Engineer: A valine on a strand of the target lends its backbone to a hydrogen bond with our nanobody. The target is small ribosomal subunit protein bS16, from the Terrabacteria group.

Target sequence: MAVRIRLKRFGAKKQPSYRFVVADSREARNGKYIEALGYYNPMTEPATIVVDAEKTREWIKNGALPTESVRMLLVRAGIWDQVKGGRREGSPAKAAEMAAPNATATEAGRPPEA

Starting nanobody: QVQLVESGGGLVQAGGSLRLSCAASGRTSSLVTMGWFRQAPGKEREFVAAIQSYSGNTYYADSVKGRFTISRDNAKNTVYLQMNSLKPEDTAVYYCAAAKRVYLPPGKEEDYSYWGQGTQVTVSS

The two are predicted to dock like this:
Amino acid sequence: MAVRIRLKRFGAKKQPSYRFVVADSREARNGKYIEALGYYNPMTEPATIVVDAEKTREWIKNGALPTESVRMLLVRAGIWDQVKGGRREGSPAKAAEMAAPNATATEAGRPPEA
Amino acid sequence: QVQLVESGGGLVQAGGSLRLSCAASGRTSSLVTMGWFRQAPGKEREFVAAIQSYSGNTYYADSVKGRFTISRDNAKNTVYLQMNSLKPEDTAVYYCAAAKRVYLPPGKEEDYSYWGQGTQVTVSS
Repeated sequence: MAVRIRLKRFGAKKQPSYRFVVADSREARNGKYIEALGYYNPMTEPATIVVDAEKTREWIKNGALPTESVRMLLVRAGIWDQVKGGRREGSPAKAAEMAAPNATATEAGRPPEA
Repeated sequence: QVQLVESGGGLVQAGGSLRLSCAASGRTSSLVTMGWFRQAPGKEREFVAAIQSYSGNTYYADSVKGRFTISRDNAKNTVYLQMNSLKPEDTAVYYCAAAKRVYLPPGKEEDYSYWGQGTQVTVSS
């Protein structure tokens, strides 16, 4: 298992927020990740979910494996069926190839803004 | 690039109904949410309704719940807003909008990347 899509926690002790991140399961020991796909804030009412469906589908198509927590949030966001449809061509080797560049992108949970 | 074109606006008496259409063209497969906003003269633009492309989940502003229905025709890349029991306060320019990312809750106009030019709805008393 080489590349995963998982939640990385950010935010204060009593104010958690999370980013959807792509990370190498073997090389992500110190919390580094390759790319952020969005963020999840459970503290807002209703909870805030932001996720890039096209990028998420591309990573899954190329073999990245979402954790159960990520999958459940993608279902809640209404895009799981769209993004899981890319799995047909996915392989761990292809996702690892996509992951070979720089593993640090700490700004990658923020929405693109003008 | 995506282009959105609204149609179906017009003049209608209070209590009446109207159906707005929004046709999307271009790279529409990248769109994950489409919705409607409206702006009355002298007021800020406000959220009306949204629908997610894959789940079909719908969202409504409180002021229109029970009266308006958003729907989507996947084959035509067209989103509809069925407006029933119209009131004079529904008078506004209605804008179609679309987003490439999921944003929940979907009511913030800054989260939408594509916008139509708007269609006027006037509800007379």

How do they meet?

Analyst: The structures and binding effects are all computed, and would need experiments to confirm them. Numbering runs sequentially along each chain. In the nanobody's CDR3, V102 and L104 form backbone hydrogen bonds with target V51 and I49, while R101, Y103 and P105 rest on target D52, V50 and P46. In CDR2, Q52 bonds to the backbone of target A77, and Y54 and S55 lie against target Q82 and G78. R27 in CDR1 forms a salt bridge with target E54.

Engineer: Each design is compared with the parent, the best so far. What does L104F do?

Analyst: It ranks worse. Leucine fits against target I49 and A77, whereas phenylalanine yields no reliable pose. The rigid ring may suit that space poorly.

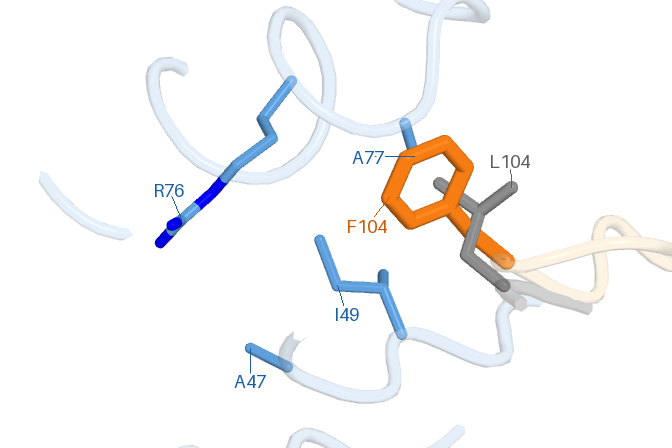
L104F near target I49 and A77, with the old side chain gray, the new one orange and the target blue. Only one of the repeated predictions is pictured each time, with dashes for its possible hydrogen bonds; the description keeps to bonds found in a majority of the models.

Engineer: And P105L, next door?

Analyst: That comes out behind in the prediction. The contact with target P46 gives way to an uncertain pose. Proline restricts the backbone, so it may help shape CDR3.

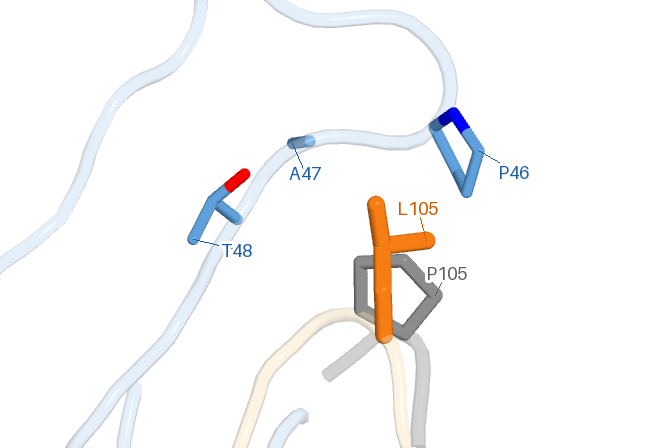
P105L overlaid on the parent's pose, beside target P46, A47 and T48.

Engineer: What about R27H in CDR1?

Analyst: It is predicted to be neutral, so the parent stays. Mostly uncharged histidine is a poor substitute in a salt bridge, which suggests the one with target E54 adds little, though this design's pose is uncertain.

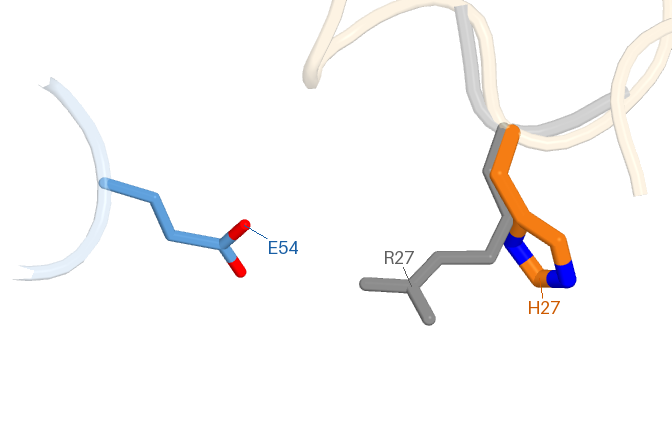
R27H overlaid on the parent's pose, near target E54.

Engineer: How does Y103V fare?

Analyst: It ranks about level and is not kept. Tyrosine lies on target V50, while valine only grazes I49 and V50. The pose shifts: binder Y54 gains target A53 and I79, and binder R101 gains V50, but binder Q52 and S55 lose their contacts. These changes may cancel.

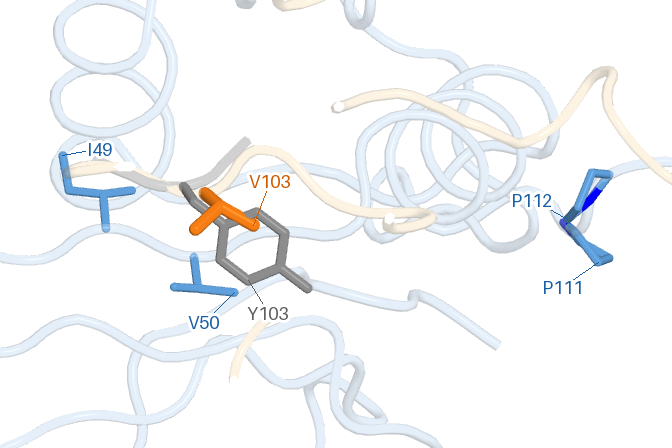
Y103V with target I49, V50, P111 and P112.

Engineer: What happens with V32L+K100I+L104N?

Analyst: The modelled interface deteriorates, with no dependable pose. Binder V32 and K100 only brush target A53 in the parent, whereas L104 sits against I49 and A77. Polar asparagine on that nonpolar patch is a plausible cause, but the swaps aren't separated.

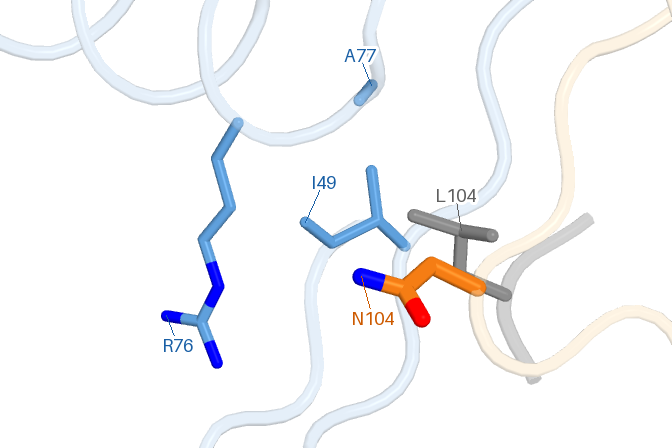
L104N overlaid on the parent's pose, near target I49, R76 and A77.

Engineer: And V102L in CDR3?

Analyst: It is predicted to bind much more tightly and becomes the parent. Leucine keeps the backbone bond to target V51 and the packing on V51 and I79, though it loses A77. Binder V32 now reaches I79 too. The extra carbon probably fills this hydrophobic spot better.

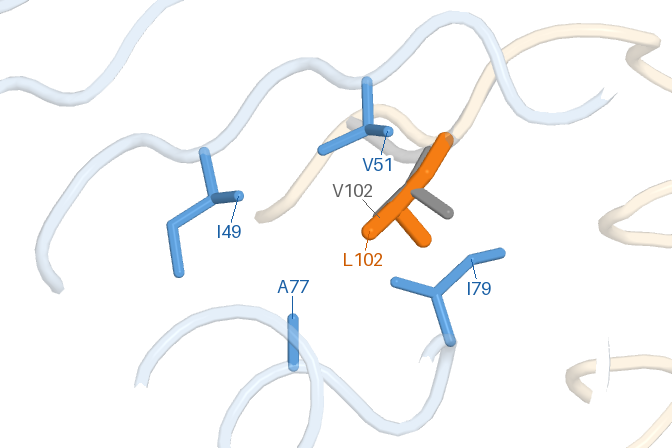
V102L among target I49, V51, A77 and I79.

Engineer: What does N57R do in CDR2?

Analyst: The ranking is essentially unchanged, so it isn't adopted. Asparagine hardly reaches target A77 and G78, while arginine bonds to the backbone of V75 and R76 and lies on G78. The cost of immobilizing a flexible side chain may offset those bonds.

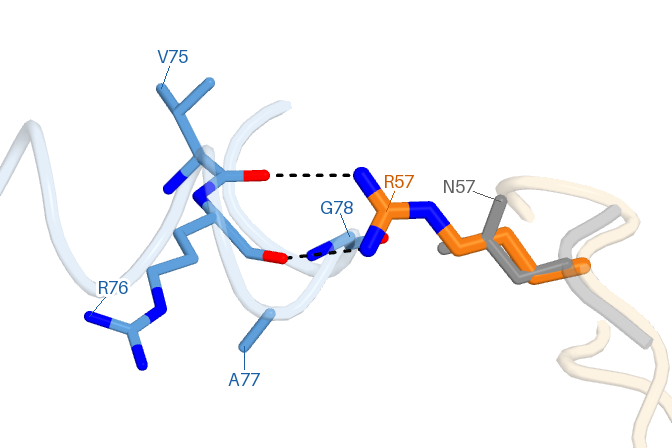
N57R beside target V75, R76, A77 and G78.

Engineer: How about V32Q+S55V+K108R?

Analyst: That ranks far worse, and its pose is unresolved. In the parent, binder V32 touches target I79, S55 touches target G78, and K108 has no lasting contact. No single swap can be blamed.

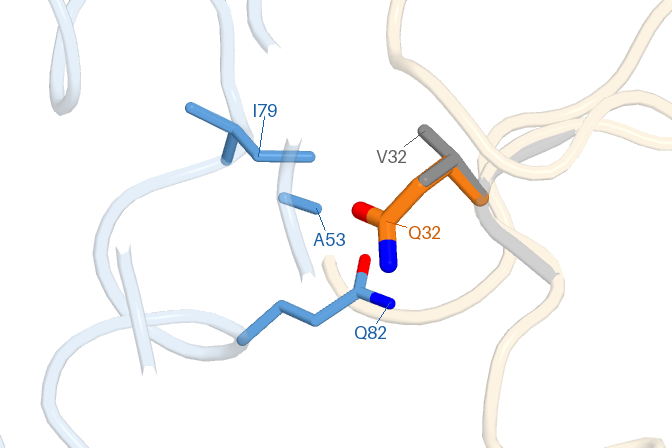
V32Q overlaid on the parent's pose, near target A53, I79 and Q82.

Engineer: And V32Q+S55V+N57R?

Analyst: This comes out ahead in the prediction and is the new parent. Binder Q32 trades packing on target I79 for a hydrogen bond to Q82. V55 stays on target G78, R57 bonds to the backbone of target R76, and L102 loses its packing on V51. Two of these swaps were in the previous design and the third was neutral alone, so their effects seem to depend on context.

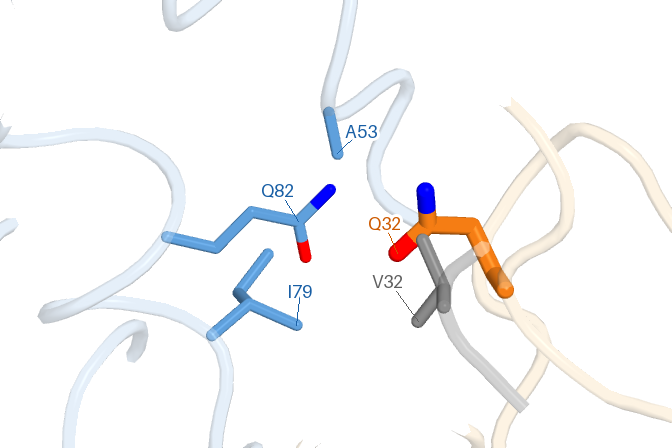
V32Q with target A53, I79 and Q82.

Engineer: What does Y54L do in CDR2?

Analyst: It is predicted to be strongly deleterious. Tyrosine rests on target Q82, and with leucine the nanobody has no trustworthy placement. A flat ring may cover this helix surface better than a branched chain.

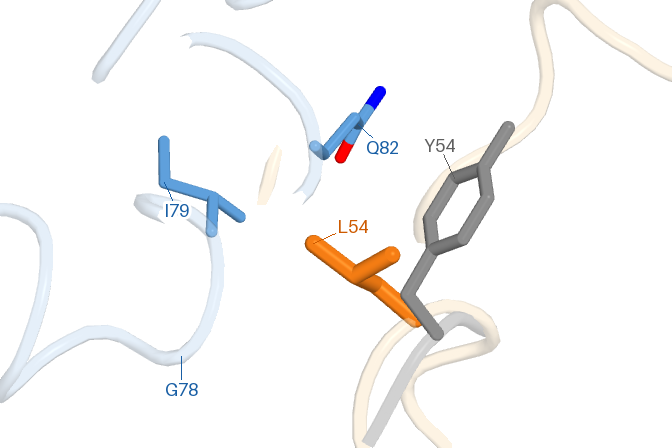
Y54L overlaid on the parent's pose, near target G78, I79 and Q82.

Engineer: What about V55S+L102V+S113N?

Analyst: The modelled interface deteriorates sharply. Binder position 55 still touches target G78, position 113 makes no stable contact either way, and R57 even gains a bond to target V75's backbone. V102 keeps the V51 bond and I79 contact but loses A77. I suspect that swap, since it reverses an earlier large gain, but it isn't isolated here.

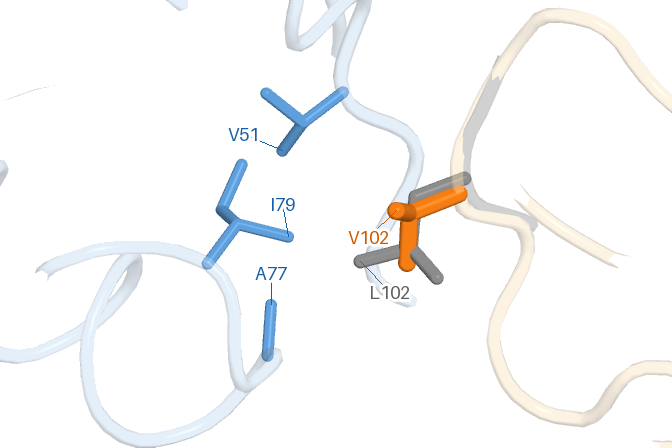
L102V with target V51, A77 and I79.

Engineer: And R101I in CDR3?

Analyst: It ranks better and is carried forward. Arginine forms salt bridges with target D52 and E113, but also sits near the positive target K55. Isoleucine keeps the packing on D52 and adds target A108, while binder Q32 gains target A53. Exposed salt bridges often contribute little, so added packing and less repulsion may outweigh their loss.

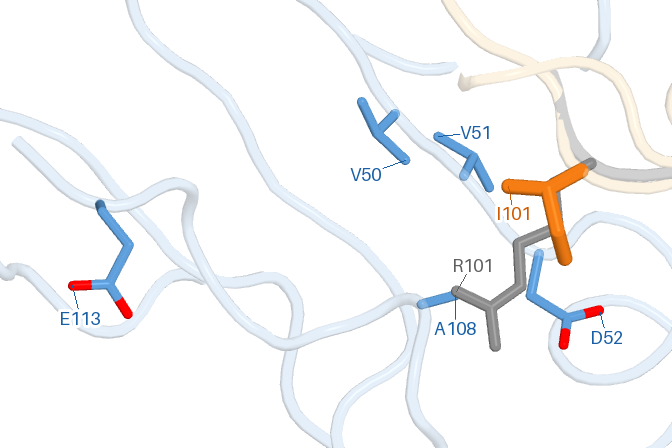
R101I with target V50, V51, D52, A108 and E113.

Engineer: How does R27H+V55G+R57Y do?

Analyst: It is predicted to bind more weakly. Binder H27 loses a faint contact with target E54, G55 scarcely meets target G78, and Y57 lies on G78 without arginine's bond to R76. Binder L104 does gain target I49. R27H was neutral earlier, which points tentatively to the CDR2 swaps.

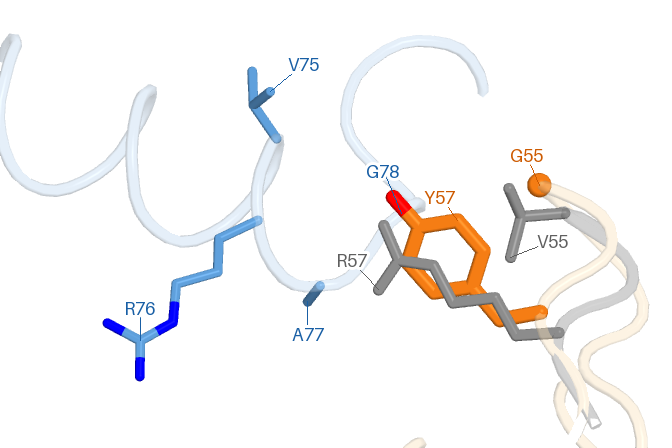
R57Y and V55G beside target V75, R76, A77 and G78.

Engineer: What about L102W?

Analyst: That falls far behind in the prediction. Leucine bonds to target V51 and nestles against I79, but tryptophan gives no convincing pose. Its double ring is probably too large.

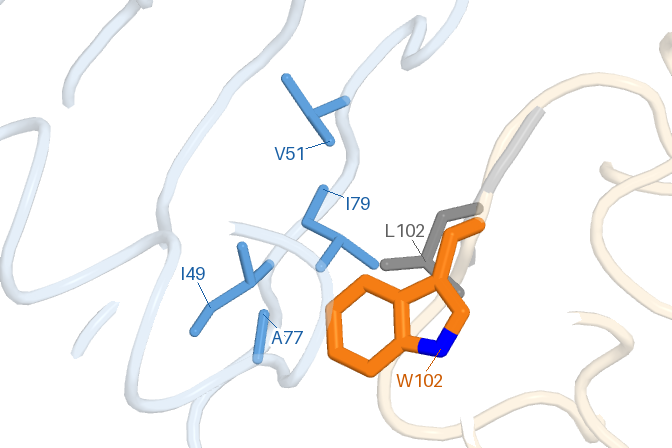
L102W among target I49, V51, A77 and I79.

Engineer: And L104F on the current parent?

Analyst: It ranks much worse. Phenylalanine keeps the backbone bond to target I49 and the A77 contact, and adds packing on I49, while binder I101 loses target A108. Those contacts don't explain so large a drop, but leucine is now preferred in two backgrounds.

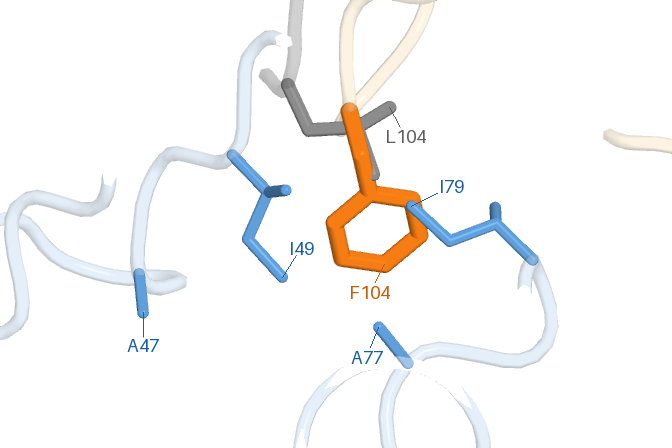
L104F with target A47, I49, A77 and I79.

Engineer: What does Y54W do?

Analyst: It is predicted to be neutral, and the parent stays. Tyrosine covers target D81 and Q82, and tryptophan keeps only Q82. There seems to be room for a larger ring, but no benefit.

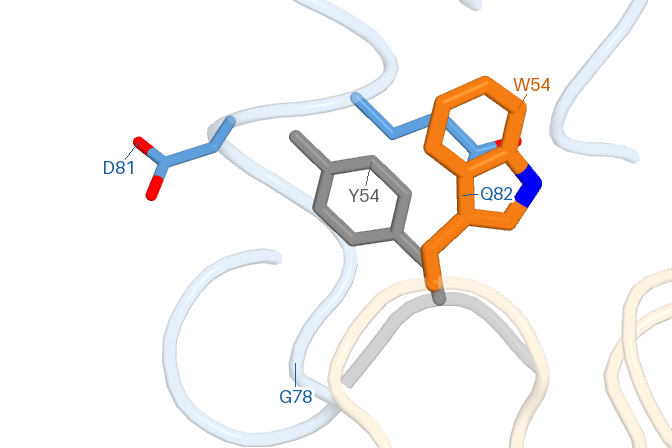
Y54W near target G78, D81 and Q82.

Engineer: And Y54F?

Analyst: It too ranks about the same and isn't kept. Phenylalanine holds target Q82 and loses D81. Given leucine's result, the aromatic ring appears to matter more than the hydroxyl.

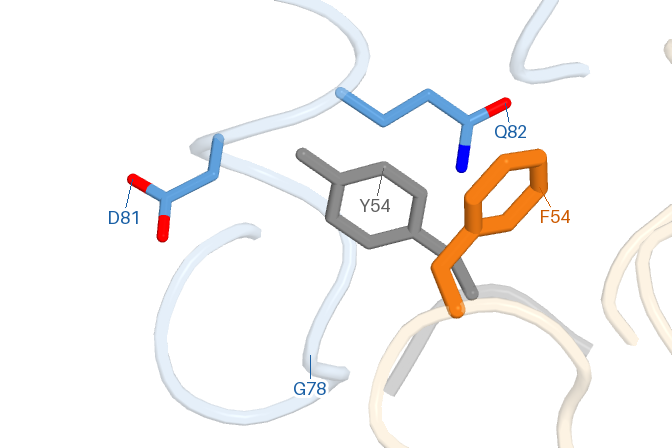
Y54F beside target G78, D81 and Q82.

Engineer: What happens with L102G?

Analyst: Predicted binding is much weaker, and the pose is undetermined. Glycine has no side chain to set against target I79, and its flexibility may loosen the backbone pairing with V51.

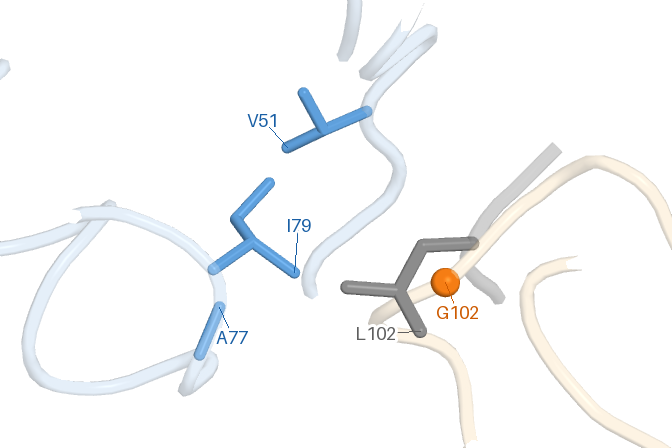
L102G overlaid on the parent's pose, near target V51, A77 and I79.

Engineer: And L102A?

Analyst: The modelled interface deteriorates markedly. Alanine keeps the bond to target V51 but loses I79. Binder Q32 also loses its bond to target Q82, and I101 its contact with target A108. The leucine side chain seems to steady the wider interface.

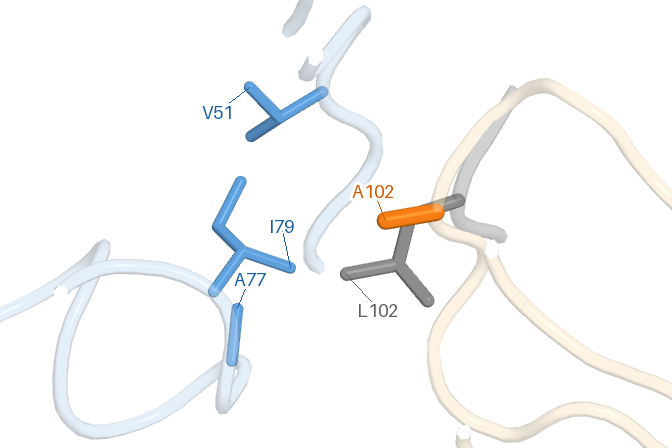
L102A with target V51, A77 and I79.

Engineer: Which design is best overall?

Analyst: The one carrying V32Q+S55V+N57R+R101I+V102L. It ranks far better than the start, and its interface is predicted with confidence.

Final nanobody: QVQLVESGGGLVQAGGSLRLSCAASGRTSSLQTMGWFRQAPGKEREFVAAIQSYVGRTYYADSVKGRFTISRDNAKNTVYLQMNSLKPEDTAVYYCAAAKILYLPPGKEEDYSYWGQGTQVTVSS

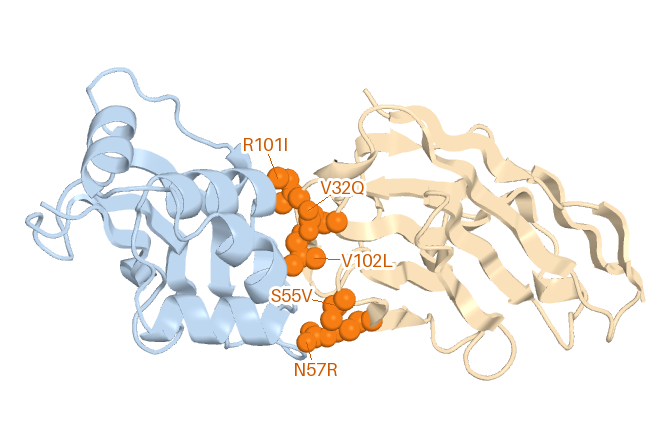
The final complex, with the target pale blue, the binder pale orange and the changed side chains as orange spheres.

Engineer: So what does this target want from a binder?

Analyst: The predictions favor a CDR3 that pairs its backbone with target I49 and V51, through leucines at binder 104 and 102 whose side chains meet A77 and I79. They also favor isoleucine over arginine at binder 101, proline over leucine at 105, and an aromatic ring at 54 against target Q82. Binder Q32, V55 and R57 are supported as a set, while the tested swaps at 27 and 103 make little difference alone. Avoid shrinking 102 or enlarging it to tryptophan, and avoid phenylalanine at 104 and leucine at 54.